Student: What surface does the binder cover on this target, a DUF302 domain-containing protein?

Target: MPESLPEGIVRYSSPYKFLDTILRLKSALMTEGFWLFATYDHSQAAKEVGLELPPTVVIVFGNPLAGTELMLQSSTLAIDLPSKLLIRQNLDKTVDVFFHRLSHLCQYHKLTDMIPKAEAFDERIIALIQNM

Starting antibody Fv: VH: DVQLQESGPSLVKPSQTLSLTCSVTGDSSSKGLISWIRKFPGNRLEYMGYVAKNGDTYYNPSLKSRISITRDTSKNQYYLDLNSVTTEDTATYYCANTDLDYWGQGTLVTVSA VL: DIVLTQSPATLSVTPGNSVSLSCRASQSLIFFLHWYQQKSHESPRLLIKAASERNSGIPSRFSGSGSGTDFTLSINSVETEDFGMYFCQQSDQVPLTFGGGTKLEIK

Co-folded model of the target and the binder:
């Protein structure tokens, strides 16, 4: 049974193994002109404190020009920027990709004038995930 | 497979603009983004930046005010301009695909009076 | 910027012997570390991607290991064609960076 998703988060199944999914997504993000700012390996961090977590990686990416335009109009949105993809391996070894839509973040931070631009961004990222 | 080839002048005078072309043929799956990398005397490699298919760019901050990377989609060619060069810009210049698994042959550019 | 420190700078070896080349990162790369070979008058050739995955067509005598900040390229039974420069490269974040290289030369 798939768990219900938090509002604003979308999930897509990857047809690839965990490592291949990450490499393909990083390559696709760069091809679309996005900067790769960081990658967090939560399962490695868990291992460093003696705990186990299934493979779980967050890719941090964005466009500083667009991000700055948003942050100039909101005093709080920077908490949730840059945008992120979550890649997670399930117990059955299948891989999911999660994305928190920027349009929802704009709504949450009361930046309603930017929602149409955020929706266009979301469509680009969703297409990128689906076509990896 | 993709094939890349750099072309341009081998000698540039200080204060001028270094201009190079990367011509790309072959595998259409790599035509979205091209990176430029240079190798200095002494074998130090420096990633210079990229241009994506939609025209978005990334430039290494070390080169920010001097570098421009552009593309011509109709010719599948990518261009590097490096302004105000000095002798420290003498290097072999390469273009490469997104994942840096296909590289051009490289072109040596010497900056000398 | 992420600094990649390669050691040794030069490694002299008799063909047939095995060697290990080190790459240390200034911060964790997880496994976003790649290895390249560059022979005289050639462009870089990708050997190992994502710390341990051999690129297509790379001989099995090449292998990569490590994660986080410490990475190793191993060449089992060096052949005469293997002499040249070896570079590590990180793809965790922009700017992409390279190590200073290890020169593998005949003893």
């Amino acid at each position: 049974m798939p768990e219900s998703l938090p509002e604003g988060i979308v999930r897509y199944s990857s047809p690839y193994k965990f490592l291949d999914t990450i490499l393909r997504l990083k390559s696709a993000l760069m091809t679309e002109g996005f900067w790769l700012f960081a990658t967090y390996d939560h399962s490695q961090a868990a291992k460093e404190v003696g705990l186990e977590l299934p493979p779980t990686v967050v890719i941090v990416f964005g466009n500083p020009l667009a991000g700055t335009e948003l942050m100039l109009q909101s005093s709080t949105l920077a908490i949730d920027l840059p945008s992120k993809l979550l890649i997670r391996q399930n117990l059955d070894k299948t891989v999911d990709v999660f994305f928190h839509r920027l349009s929802h973040l704009c709504q949450y931070h009361k930046l309603t004038d930017m929602i149409p631009k955020a929706e266009a961004f979301d469509e680009r990222i969703i297409a990128l995930i689906q076509n990896m | 497979d993709v094939q890349l080839q750099e072309s341009g002048p081998s000698l540039v005078k200080p204060s001028q603009t270094l201009s190079l072309t990367c011509s790309v043929t072959g595998d259409s799956s790599s035509k979205g983004l091209i990176s430029w990398i240079r190798k200095f005397p002494g074998n130090r490699l420096e990633y210079m930046g990229y241009v994506a298919k939609n025209g978005d760019t990334y430039y290494n901050p070390s080169l920010k005010s001097r570098i421009s990377i552009t593309r011509d989609t109709s010719k599948n060619q990518y261009y590097l301009d490096l302004n105000s060069v000095t002798t420290e810009d003498t290097a072999t210049y390469y273009c490469a695909n997104t994942d840096l698994d296909y590289w051009g042959q490289g072109t040596l550019v010497t900056v000398s009076a | 910027d992420i600094v990649l420190t390669q050691s040794p700078a030069t490694l002299s070896v008799t063909p047939g012997n095995s060697v290990s080349l080190s790459c240390r990162a200034s911060q964790s790369l997880i496994f976003f570390l790649h290895w390249y070979q560059q022979k005289s008058h050639e462009s870089p050739r990708l050997l190992i991607k994502a710390a341990s995955e051999r690129n297509s067509g790379i001989p099995s005598r090449f292998s990569g290991s490590g994660s986080g900040t410490d990475f190793t390229l191993s060449i089992n039974s060096v052949e005469t064609e293997d002499f040249g420069m070896y570079f590590c490269q990180q793809s965790d974040q922009v700017p992409l960076t390279f190590g200073g290289g290890t020169k593998l030369e005949i003893k």

Tutor: A helix and the strand after it, mixing hydrophobic and polar side chains. All structures and effects on binding here come from a prediction model's assessment of the interface, not from measurement. Numbering is sequential along each chain; residues not marked heavy or light are the target's.

Student: What happens with heavy Y58V and light I30Y?

Tutor: Heavy Y58 rests on W35, and light I30 on T39 and D41. Predicted affinity decreases. No reliable pose emerges, so the cause is unclear.

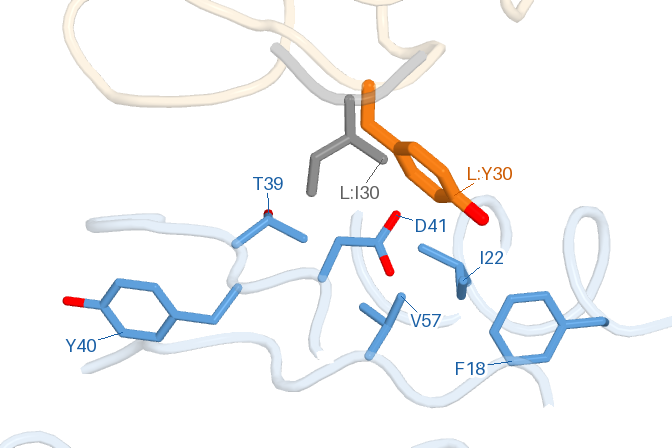
Light I30Y near T39 and D41, with the old side chain gray, the new one orange and target residues blue. These views use one predicted model apiece and draw its polar contacts as dashes; the text goes by what most predictions agree on, which may be fewer bonds.

Student: And heavy Y58I with light V94Y?

Tutor: Both original residues touch W35, and light V94 pairs backbones with L36. The design is predicted to bind worse. Its placement is uncertain, but changing both neighbors of W35 may disturb that packing.

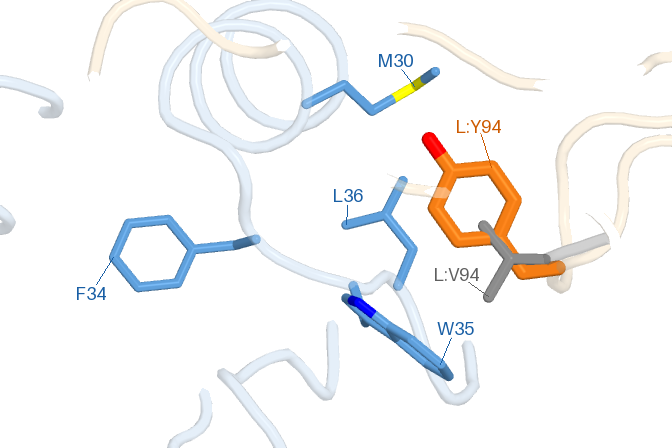
Light V94Y beside W35 and L36.

Student: What about heavy A52S, heavy N54Y and light D92L?

Tutor: Heavy A52 grazes M30 through G33, heavy N54 hydrogen-bonds to the E32 backbone, and light D92 to T39. This is a predicted loss, with no dependable pose. Removing two polar partners could contribute.

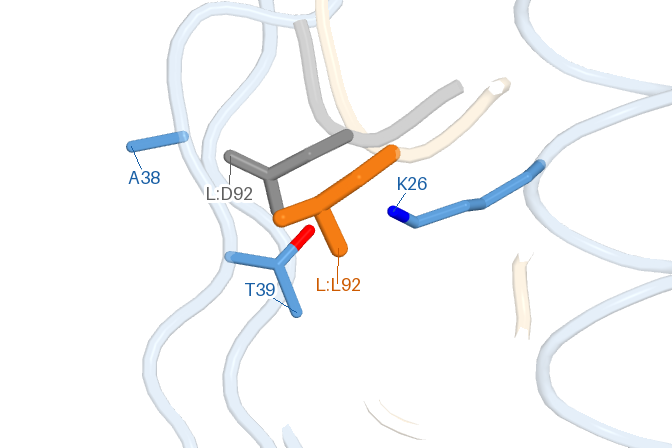
Light D92L near K26, A38 and T39.

Student: Suppose we make light I30S and light F32L.

Tutor: Light I30 contacts T39 and D41, while light F32 spans I22, L23, K26 and T39. The modelled interface improves, and both changes are kept. Light S30 hydrogen-bonds to D41, light L32 retains K26 and T39, and light D92 gains a backbone bond to T39. A hydroxyl plausibly suits the acidic D41 better than a hydrocarbon, though neither change is isolated.

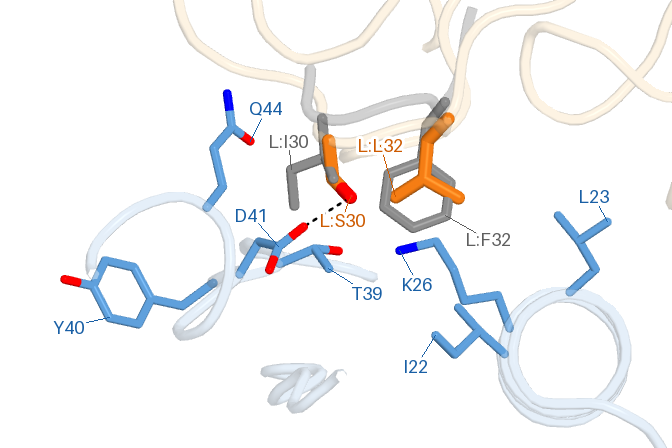
Light F32L and I30S with K26, T39 and D41.

Student: How do heavy Y50R and light S28R fare?

Tutor: In the best design so far, heavy Y50 lies against M30 and bonds to the F34 backbone; light S28 bonds to Q44. The pair is expected to hurt. Heavy R50 bonds to the G33 and F34 backbones and light R28 forms a salt bridge with E48, but the bond from light S30 to D41 disappears. Such losses may outweigh the new contacts.

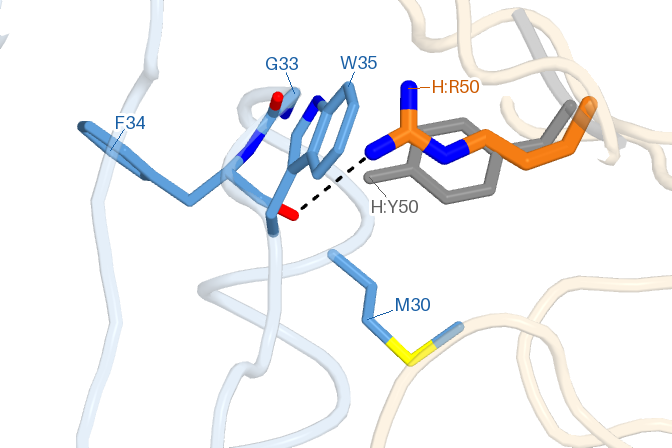
Heavy Y50R near M30, G33 and F34.

Student: What does light D92S do alone?

Tutor: Light D92 bonds to K26 and T39 through its backbone, and to T39 through its side chain. Predicted affinity increases, so serine stays. Only the backbone bonds remain, suggesting that the carboxylate costs more than it contributes, perhaps because burying a charge means shedding water.

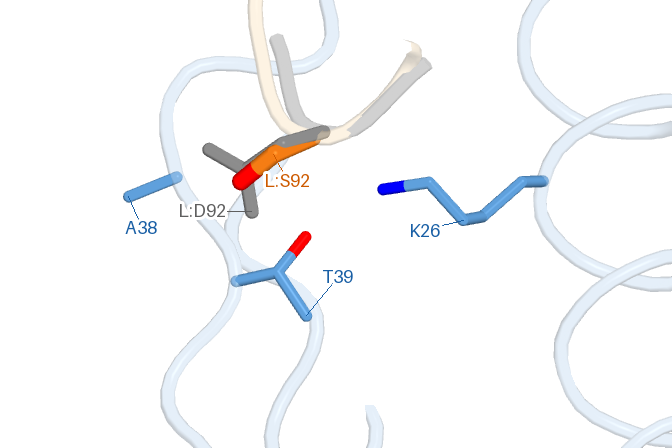
Light D92S beside K26 and T39.

Student: Next, heavy Y50N with light V94L?

Tutor: Heavy Y50 still meets M30 and the F34 backbone, and light V94 pairs with L36. Together they bring a predicted gain and are carried forward. Heavy N50 only brushes M30, while light L94 keeps the backbone pairing and reaches W35. Leucine's longer hydrophobic side chain may suit the indole, but either change could be responsible.

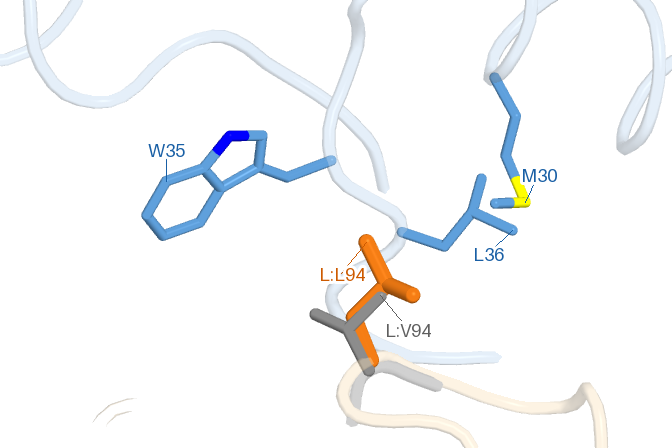
Light V94L with M30, W35 and L36.

Student: And heavy T98V with light S92E?

Tutor: Heavy T98 sits against S27, and light S92 makes backbone bonds to K26 and T39. The modelled interface deteriorates sharply. Heavy V98 still touches S27; light E92 presses against A38 and T39, trading its backbone bond to T39 for a side-chain one. An unwelcome charge would fit the aspartate result, though valine could also contribute.

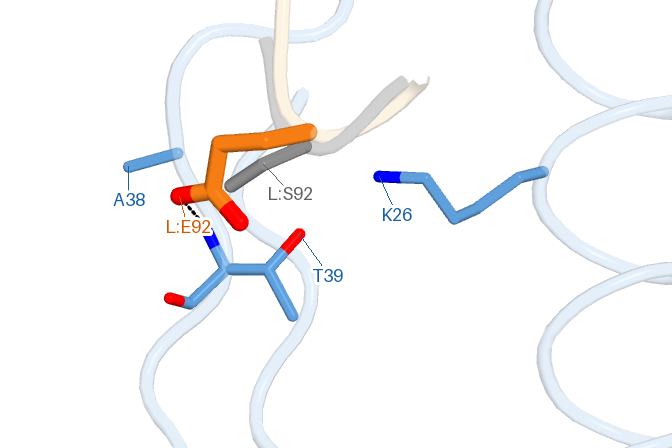
Light S92E near K26, A38 and T39.

Student: What about heavy N54D and light L32W?

Tutor: Heavy N54 now only skims E32 and R124, and light L32 contacts K26 and T39. The design is predicted to bind far worse and has no trustworthy pose. Tryptophan might be too large, or aspartate might repel E32.

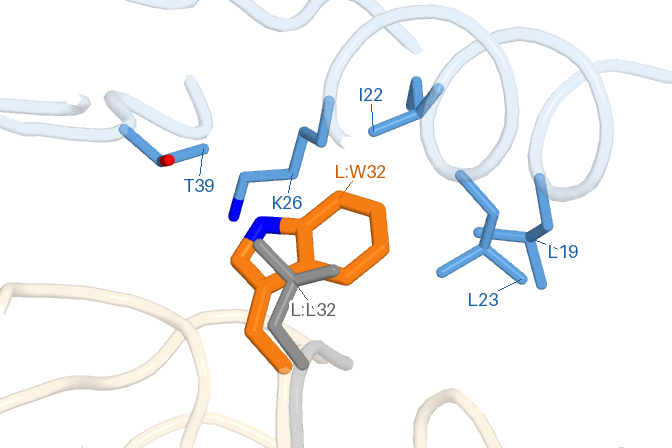
Light L32W among I22, K26 and T39.

Student: Take heavy Y58L, heavy T98V and light L32F together.

Tutor: The current residues touch W35, S27, and K26 with T39, respectively. The result is a large predicted loss. Heavy L58 keeps W35, heavy V98 moves to M30 and light F32 adds I22, but light S92 loses both backbone bonds. That may explain the drop, without showing which change causes it.

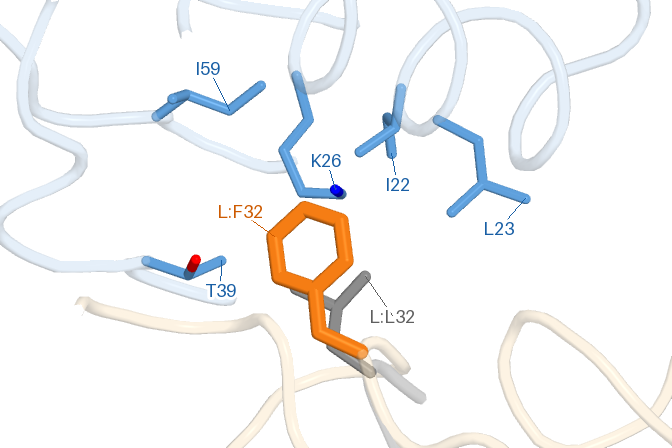
Light L32F with I22, K26 and T39.

Student: How about heavy A52L with light L32Y?

Tutor: Heavy A52 has only glancing contact with M30 through G33; light L32 leans on K26 and T39. Predicted affinity decreases steeply. The pose is unreliable, so crowding from either larger side chain is only a guess.

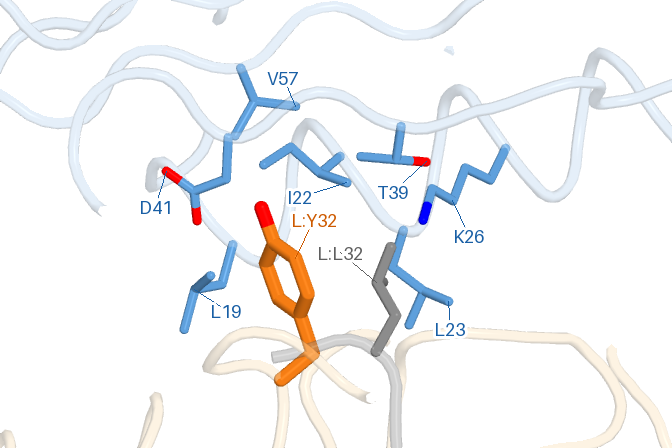
Light L32Y near L23, K26 and T39.

Student: What follows from heavy T98N and light F31S?

Tutor: Heavy T98 touches S27, and light F31 covers L19 and I22. These changes are expected to hurt. Heavy N98 hydrogen-bonds to S27 and T31, while light S31 keeps L19 but loses I22. The new bonds may not repay the loss of the ring's hydrophobic cover.

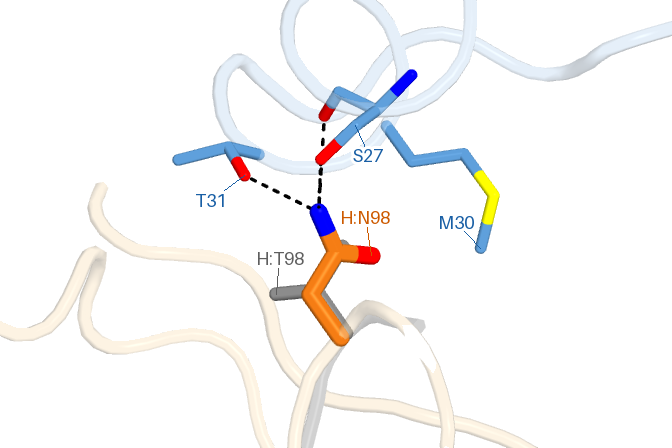
Heavy T98N beside S27, M30 and T31.

Student: And light S30D with light F31W?

Tutor: Light S30 bonds to D41, next to light F31 on L19 and I22. The modelled interface deteriorates greatly, leaving no credible pose. Aspartate facing D41 would likely be repelled, and tryptophan's bulk may add strain.

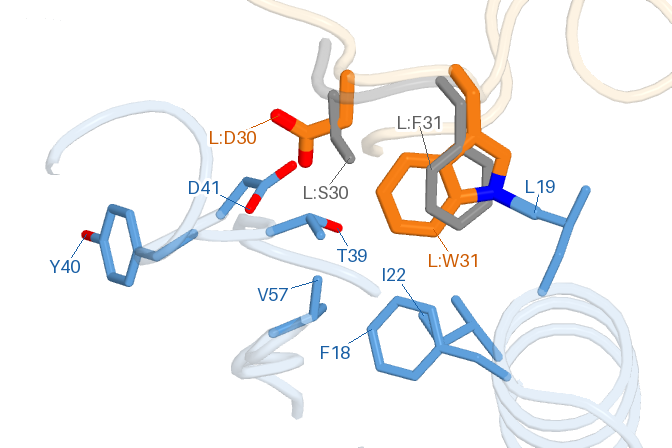
Light F31W and S30D near L19, I22 and D41.

Student: What about heavy L33A, D56A and T98V?

Tutor: Heavy L33 contacts M30 and T31, heavy D56 lightly touches E32, G33 and N63, and heavy T98 meets S27. This design is predicted to bind better and becomes the best design so far. Heavy A33 keeps T31, heavy V98 settles on M30, and heavy A56 only grazes G33. Alanine at heavy 33 may make room for valine, which could explain why heavy T98V appears in losses while the leucine remains. Removing an acid near E32 may also help.

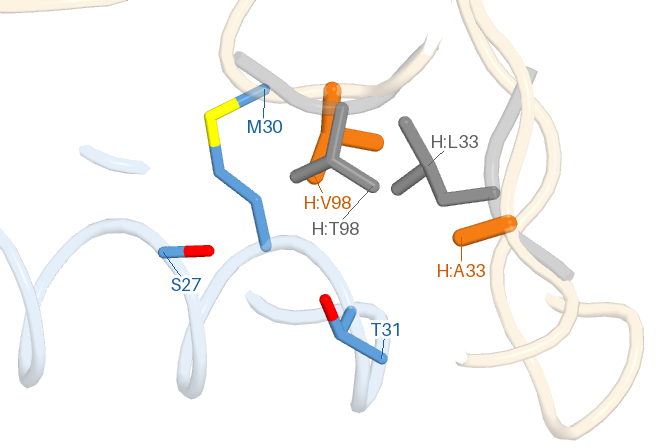
Heavy T98V and L33A with S27, M30 and T31.

Student: And light L32F by itself?

Tutor: Light L32 rests on K26 and T39. Predicted affinity is essentially unchanged, so leucine stays. Phenylalanine adds L19, I22 and L23 without evident benefit. It is tolerated here, which suggests that the earlier outcomes involving this swap owe much to the accompanying changes.

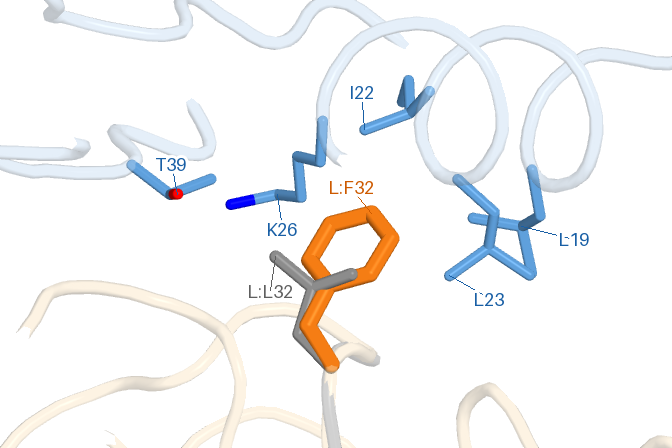
Light L32F among L19, I22, L23, K26 and T39.

Student: Which design is best overall?

Tutor: The one carrying heavy L33A, Y50N, D56A and T98V with light I30S, F32L, D92S and V94L. It has a confidently modelled interface and is predicted to bind far better than the start.

Final sequences: VH: DVQLQESGPSLVKPSQTLSLTCSVTGDSSSKGAISWIRKFPGNRLEYMGNVAKNGATYYNPSLKSRISITRDTSKNQYYLDLNSVTTEDTATYYCANVDLDYWGQGTLVTVSA VL: DIVLTQSPATLSVTPGNSVSLSCRASQSLSFLLHWYQQKSHESPRLLIKAASERNSGIPSRFSGSGSGTDFTLSINSVETEDFGMYFCQQSSQLPLTFGGGTKLEIK

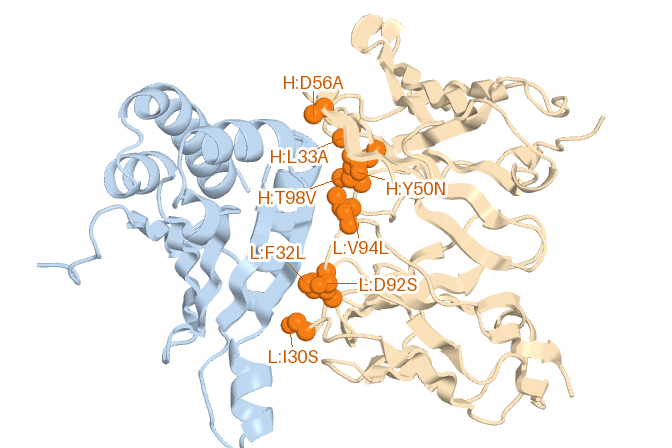
The final complex, target pale blue and binder pale orange, with changed side chains as orange spheres.

Student: So what does this target want from a binder?

Tutor: The predictions favor hydrophobic cover on the helix and W35: light F31 on L19, heavy V98 and light L94 on M30, and light L94 and heavy Y58 on W35. Every design replacing that tyrosine is a predicted loss, though always alongside other changes. Light 32 takes leucine or phenylalanine against K26 and T39, and alanine suffices at heavy 33 against T31.

Backbone bonds run from light S91 to K26, light S92 to K26 and T39, light L94 to L36 and heavy K53 to T31. Among polar side chains, the predictions favor a small, neutral serine at light 92 and another at light 30 facing D41, with heavy D99 bonding to S27.

They argue against acids at light 92 and, more tentatively, against an acid at light 30, tyrosine at light 30, 32 or 94, and tryptophan at light 31 or 32. Extra contacts alone do not ensure a predicted gain, especially when existing hydrogen bonds are lost.